Scientist: The target is 2-iminobutanoate/2-iminopropanoate deaminase from Pseudomonadota.

Target sequence: MSSTIFHTVAAAAPAPVSARYSHAVEADGWLHVTGQLPVDPERPDAPLPGDITAQARLCFDNLKRIVSHARYALDDTVFVRIYLRDFDADFAAFNRVYDAYFDDPQRLPSRTTVGVSRLGRDARVEVDIVLFSREKRATASQPHT

Starting minibinder: NKIEEIEESAAETEGVIEREYARSVERNTKRYLALKNSPQGTDAQMARVLEIMEINAESAGAVMGTDMKATGKQLAKAVKEAQ

Modelled complex:
Amino acid sequence: MSSTIFHTVAAAAPAPVSARYSHAVEADGWLHVTGQLPVDPERPDAPLPGDITAQARLCFDNLKRIVSHARYALDDTVFVRIYLRDFDADFAAFNRVYDAYFDDPQRLPSRTTVGVSRLGRDARVEVDIVLFSREKRATASQPHT
Amino acid sequence: NKIEEIEESAAETEGVIEREYARSVERNTKRYLALKNSPQGTDAQMARVLEIMEINAESAGAVMGTDMKATGKQLAKAVKEAQ
């Protein structure tokens, strides 16, 4: 029988010490990843980068750290949700970064992008993702040997 | 032995990032050459592919804790100069 795995990844973007959530939850080949703010996990209290390009890169690198710890690749992403504090100002520059991180036109994830009035730490962007892996699905449905 | 388990887990995680990076290099090299060989390929399109390759190298380096900025520039230059 497969089980649900609740991942905490110390090397990823830091979870707030008092926050009650997992970095990611895995079941049956699916991985749901908590929204990532552009926080440097090595310097969690430092001011966020000032520009959307640097913030977006941190978000995606934090996502890479979390998913690789769970043995997924960002290429396994099937859905991306993007929250922009300043939609009109940042949409084009954000997409330029996004295109580098999802650079396979045959495997583009589904996507929702919305404007929001405010994000944690007054970030310009937050990103969450859902992944699916056939290899993880096959392993999850078999006894561990 | 806990130390061996930690080292093996770190190596497996690094392997995921390295394989993902290698796939990206292959895709973008092919994309660059296709644009170069197309009558419709533009200098702007080709420059953008090289920029993506540099971003991907820097991202892989950031996640693995290594500096790959020079590596990305050297790769982009090599792809640009390929026949």

All structures and outcomes here are computed predictions, not measurements.

How would binder mutations Glu20 to Gln and Ile52 to Ala change the interaction? Glu20, in helix 1, hydrogen-bonds to the backbone of target Leu74 and Asp75; Ile52, in helix 2, rests against target Ala100.

Colleague: They are predicted to weaken it, so the starting design remains the current lead. Gln20 avoids the like charge of Asp75 but holds only Leu74, while Ala52 still reaches Ala100. Binder Glu12 and Arg48 also lose contacts. Either mutation could be responsible.

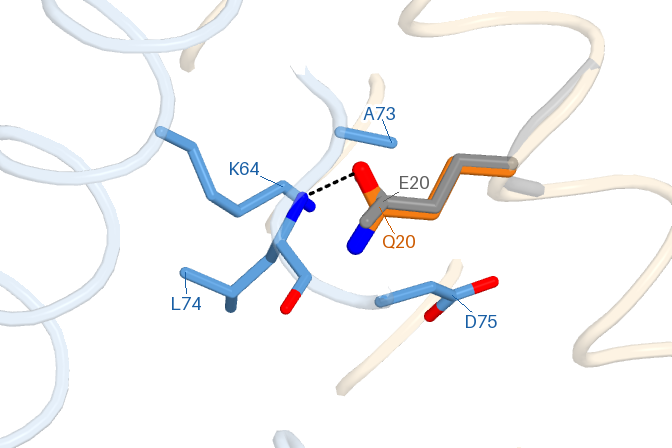
Glu20 to Gln near Leu74 and Asp75, with the old side chain gray, the new one orange and target residues blue. Here and below, any dashes link polar atoms that lie close in one sampled model; only those that persist from model to model count as bonds in the text.

Scientist: Assess Ser9 to Asp with Ala62 to Ser. Ser9, in helix 1, grazes target Arg71; Ala62, in helix 2, makes a backbone hydrogen bond with target Arg65.

Colleague: This candidate likely gains affinity and becomes the current lead. Asp9 forms a salt bridge with Arg71, Ser62 hydrogen-bonds to Arg65, and binder Ile55, Asn56 and Thr66 add contacts. A carboxylate and a hydroxyl both suit arginine partners, so either may help.

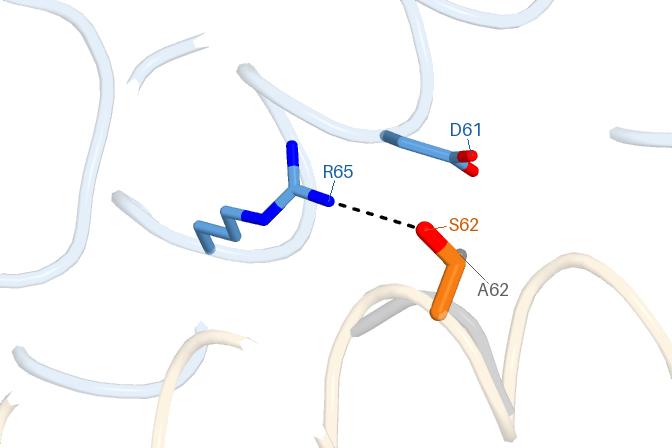
Ala62 to Ser beside target Asp61 and Arg65.

Scientist: How does binding shift, if at all, with Glu12 to Asp and Arg27 to Asp? In helix 1, Glu12 pairs with target Arg71, and Arg27 with target Asp103 and Asp104.

Colleague: Predicted binding drops sharply, and no reliable complex emerges. Asp27 would face an acidic loop with the same charge, a plausible cause, though shortening Glu12 may contribute.

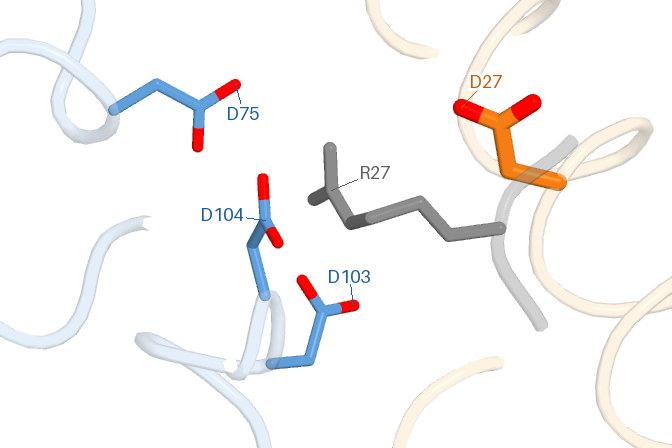
Arg27 to Asp, overlaid on the earlier pose, near target Asp103 and Asp104.

Scientist: What would Thr13 to Asp do? This helix 1 threonine lies against target Ser68 and His69 and hydrogen-bonds to Arg71.

Colleague: It would weaken predicted binding. Asp13 gains a salt bridge with Arg71 but leaves Ser68, and the added contacts of binder Ile55, Asn56 and Thr66 disappear. The new charge apparently cannot make up for threonine's fit.

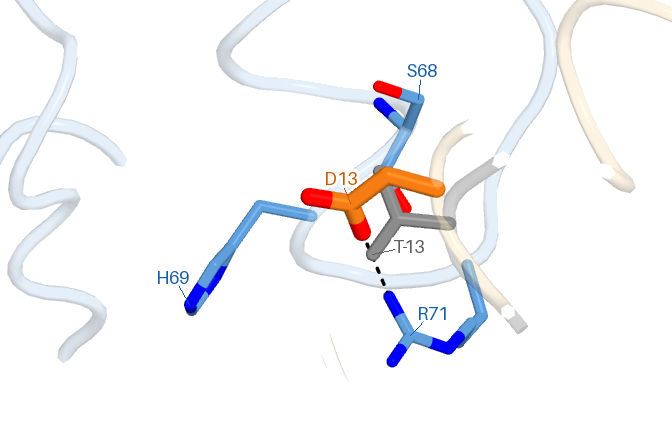
Thr13 to Asp among target Ser68, His69 and Arg71.

Scientist: Is Glu7 to Leu likely to gain or lose affinity? Glu7 sits in helix 1 without a lasting target contact.

Colleague: It likely gains, and joins Asp9 and Ser62 in the current lead. Leu7 has no steady partner either, so contacts don't explain this. Leucine may favor the helix or ease repulsion among the binder's nearby acidic residues.

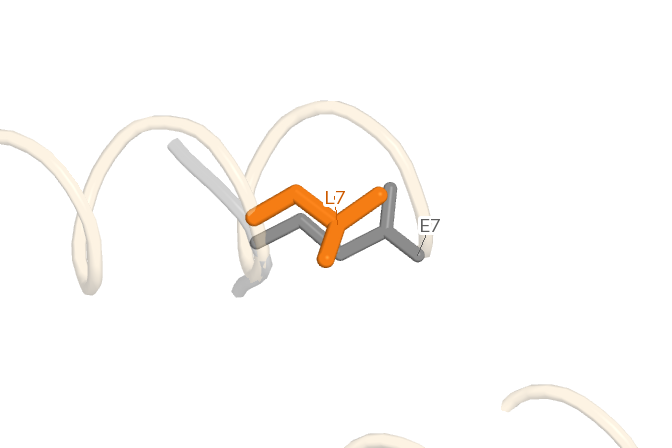
Glu7 to Leu, with no target residue close enough to draw.

Scientist: With Leu7 present, how does Thr13 to Asp shift binding? Thr13 still touches target Ser68, His69 and Arg71.

Colleague: It shifts far downward in the prediction. Asp13 now hydrogen-bonds to Ser68 but loses the other two. In both backgrounds aspartate gives up part of what threonine reaches, suggesting that the small, branched shape matters.

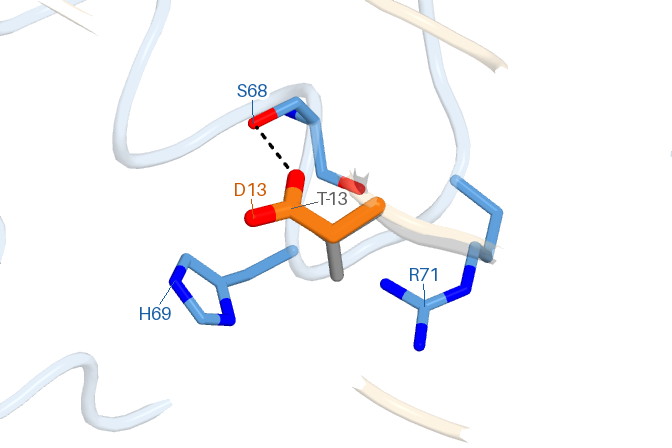
Thr13 to Asp near target Ser68, His69 and Arg71.

Scientist: How would Asp67 to Lys and Lys77 to Glu affect the interaction? Both are in helix 2, where Asp67 hydrogen-bonds to target His69 and Lys77 has no regular partner.

Colleague: They likely wouldn't change it, and the current lead stays. Neither new residue holds the target, and binder Thr13, Asn56 and Lys69 each lose a contact, apparently at little cost.

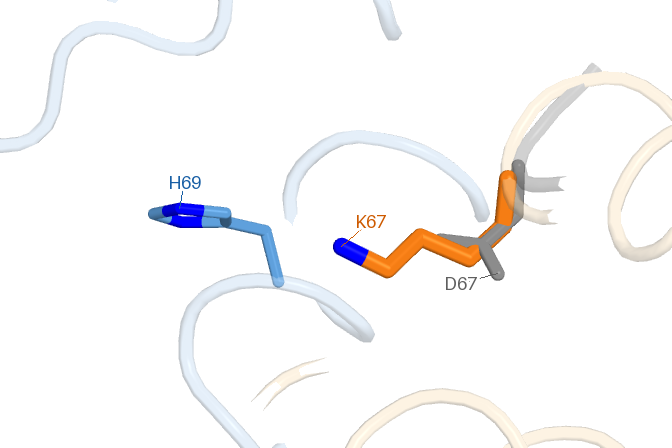
Asp67 to Lys beside target His69.

Scientist: Assess Thr66 to Ser with Asp67 to Lys. Thr66 hydrogen-bonds to target Glu42 and Arg65 and leans on the latter, while Asp67 bonds to His69.

Colleague: Predicted affinity holds about level. Ser66 retains only the Arg65 hydrogen bond, and Lys67 lets go of His69. A hydroxyl at binder position 66 may be enough.

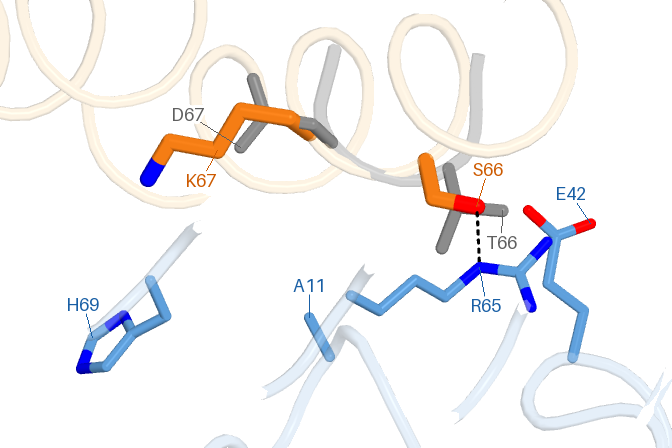
Thr66 to Ser and Asp67 to Lys near target Glu42, Arg65 and His69.

Scientist: Does binding shift with Asp67 to Lys alone, at that hydrogen bond to target His69?

Colleague: No appreciable shift is predicted. Both Lys67 and binder Thr13 lose touch with His69, so those contacts look dispensable.

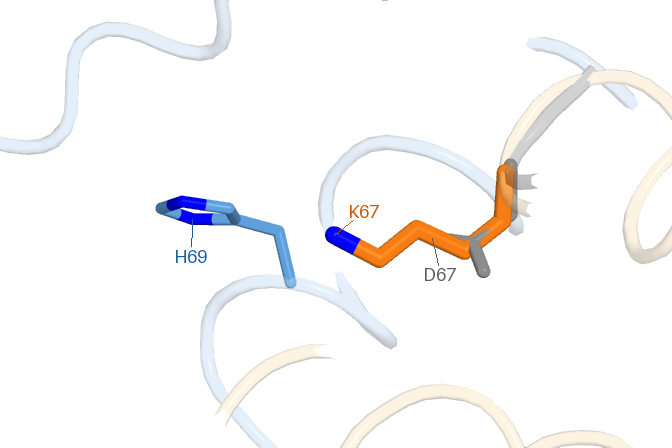
Asp67 to Lys on its own, near target His69.

Scientist: How would Ser59 to Tyr change things? Ser59, in helix 2, hydrogen-bonds to target Asp61 and Lys64 and sits against Tyr101.

Colleague: It would greatly weaken predicted binding. Tyr59 lies against target Arg57 and Tyr101, but both hydrogen bonds vanish. Binder Ile52 and Ile55 each lose a packing contact, and helix 1 contacts rearrange. The ring is probably too bulky for this small polar site.

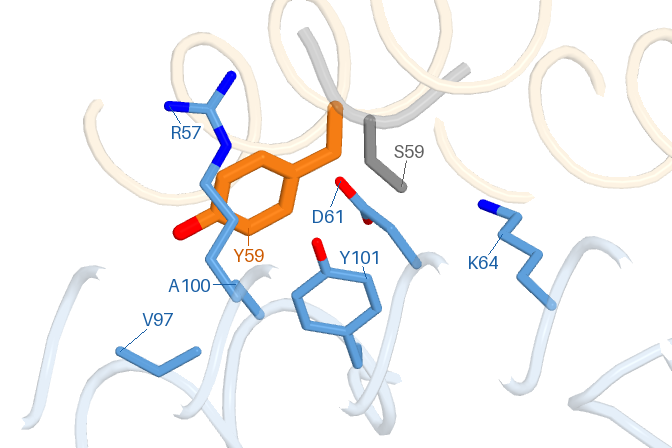
Ser59 to Tyr among target Arg57, Asp61, Lys64 and Tyr101.

Scientist: Would Ala70 to Ser gain or lose affinity? This helix 2 alanine touches target Ala11.

Colleague: Likely neither, so it isn't carried forward. Ser70 keeps that contact, presumably because it is nearly as small.

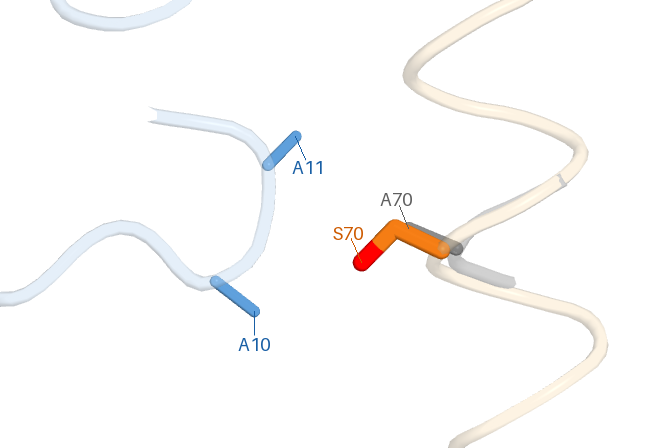
Ala70 to Ser beside target Ala10 and Ala11.

Scientist: Can you tell me how binding shifts with Ala60 to Phe and Asp67 to Lys? Ala60, in helix 2, has no steady target partner; Asp67 bonds to target His69.

Colleague: It stays about the same in the prediction. Neither new side chain engages the target, and a ring without a partner seems to add nothing.

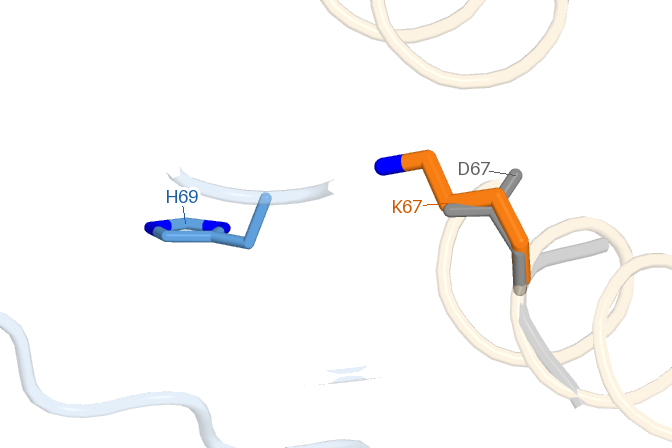
Asp67 to Lys near target His69 in the candidate that also carries Phe60.

Scientist: What would Glu12 to Asp and Val16 to Leu do? In helix 1, Glu12 rests on target Arg71, and Val16 nestles against Ser68, Arg71 and Ala73.

Colleague: They would weaken the modelled interaction. Both still touch Arg71, but Leu16 loses Ser68 and Ala73. Compact valine may fit better, although the two mutations aren't separated.

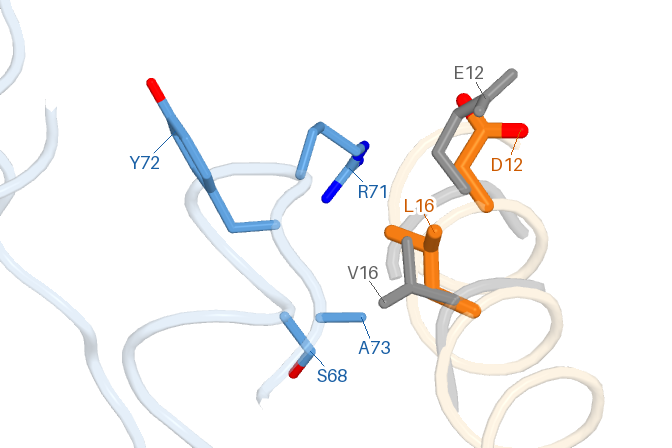
Val16 to Leu and Glu12 to Asp near target Ser68, Arg71 and Ala73.

Scientist: Assess Arg27 to Asn with Arg48 to Met. Arg27 bridges target Asp103 and Asp104; Arg48, in helix 2, lies along target Arg96 and hydrogen-bonds to its backbone.

Colleague: A large affinity loss is predicted, with no dependable binding pose. Met48 would relieve like-charge repulsion but cannot donate that hydrogen bond, and neutral Asn27 cannot form salt bridges. Either loss could matter.

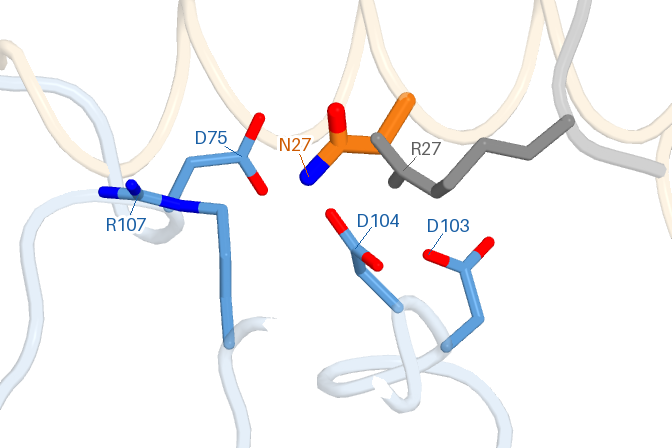
Arg27 to Asn, overlaid on the earlier pose, near target Asp103 and Asp104.

Scientist: Which way does binding move with Glu20 to Asp and Ser59 to Pro? Glu20 bonds to the backbone of target Leu74 and Asp75, and Ser59 to target Asp61 and Lys64.

Colleague: Steeply downward, by the prediction, and the binder cannot be confidently placed. Aspartate may fall short of that backbone, while proline lacks the hydroxyl and tends to disrupt helices.

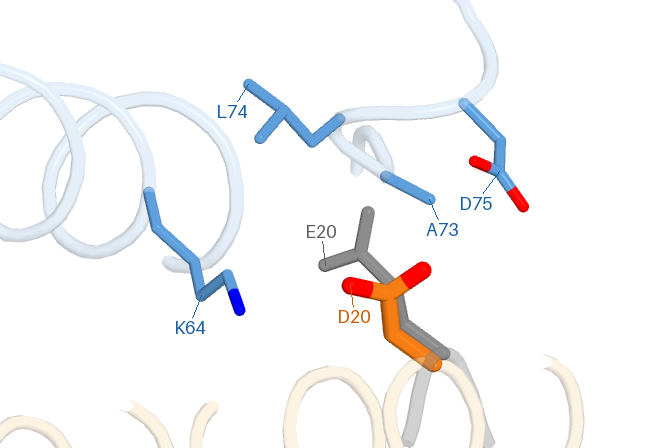
Glu20 to Asp near target Leu74 and Asp75.

Scientist: How would Asp9 to Ser and Arg27 to Tyr alter the interaction? Asp9 pairs with target Arg71, and Arg27 with target Asp103 and Asp104.

Colleague: They are expected to weaken it severely, leaving the pose uncertain. The starting design docks confidently enough to show contacts with Ser9, so suspicion falls more on losing Arg27's charge, though that mutation isn't isolated.

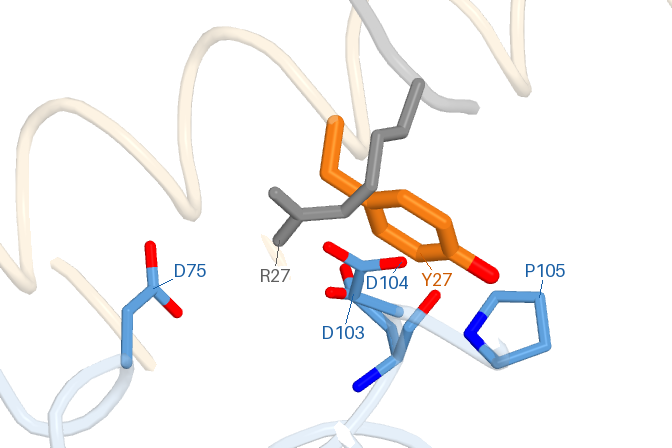
Arg27 to Tyr, overlaid on the earlier pose, near target Asp103 and Asp104.

Scientist: Is affinity likely to rise or fall with Asp9 to Tyr and Arg48 to Leu? Asp9 has its salt bridge to target Arg71, and Arg48 its hold on target Arg96.

Colleague: It likely falls a long way. Tyr9 trades the salt bridge for packing and a backbone hydrogen bond at target His69, while Leu48 only brushes Arg96. Binder Val16 and Glu20 each lose a contact too. Giving up polar anchors on both helices may explain it.

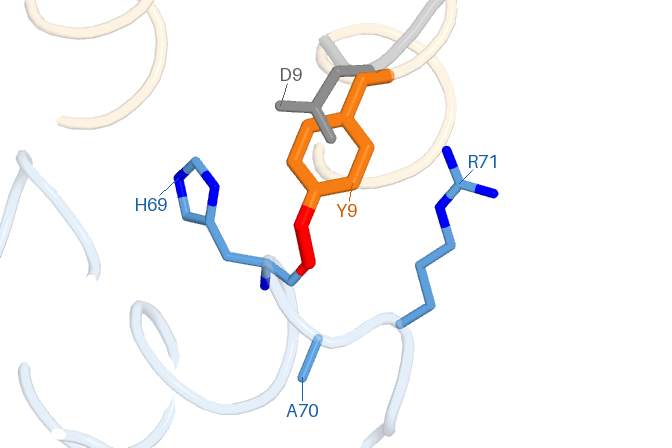
Asp9 to Tyr near target His69 and Arg71.

Scientist: Which design comes out best overall?

Colleague: The one carrying Glu7 to Leu, Ser9 to Asp and Ala62 to Ser. It is predicted to bind far better than the start, with a confidently modelled interface.

Final sequence: NKIEEILEDAAETEGVIEREYARSVERNTKRYLALKNSPQGTDAQMARVLEIMEINAESAGSVMGTDMKATGKQLAKAVKEAQ

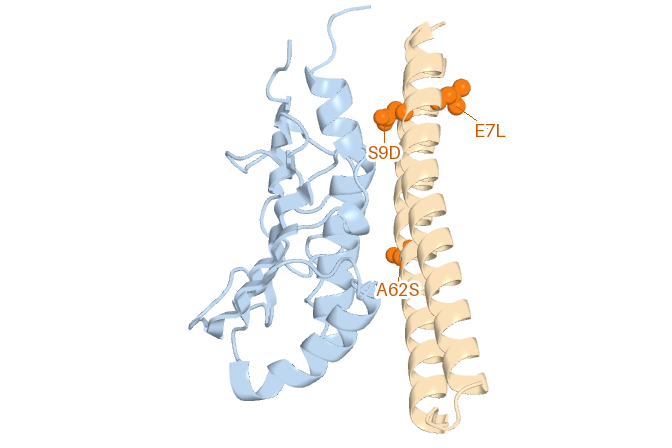
The final complex, with the target pale blue, the binder pale orange and the changed side chains as orange spheres.

Scientist: What does this target want from a binder?

Colleague: The predictions favor matched charges and compact side chains. On helix 1, that means Asp9 facing target Arg71, Arg27 facing the target's Asp103 and Asp104, Glu20 reaching the target backbone, and branched Thr13 and Val16 against target Ser68. Leu7 helps without a steady contact.

On helix 2, they favor small hydroxyls at Ser59 and Ser62 for target Asp61, Lys64 and Arg65, isoleucines at 52 and 55 over target Ala100, and Arg48 beside target Arg96. Binder positions 60, 66, 67, 70 and 77 tolerate the mutations tried.

The clearest things to avoid are aspartate at binder position 13 and a bulky ring at 59. Shortening Glu20, enlarging Val16 and replacing Arg27 or Arg48 also look unfavorable in the predictions, though that evidence comes only from paired mutations.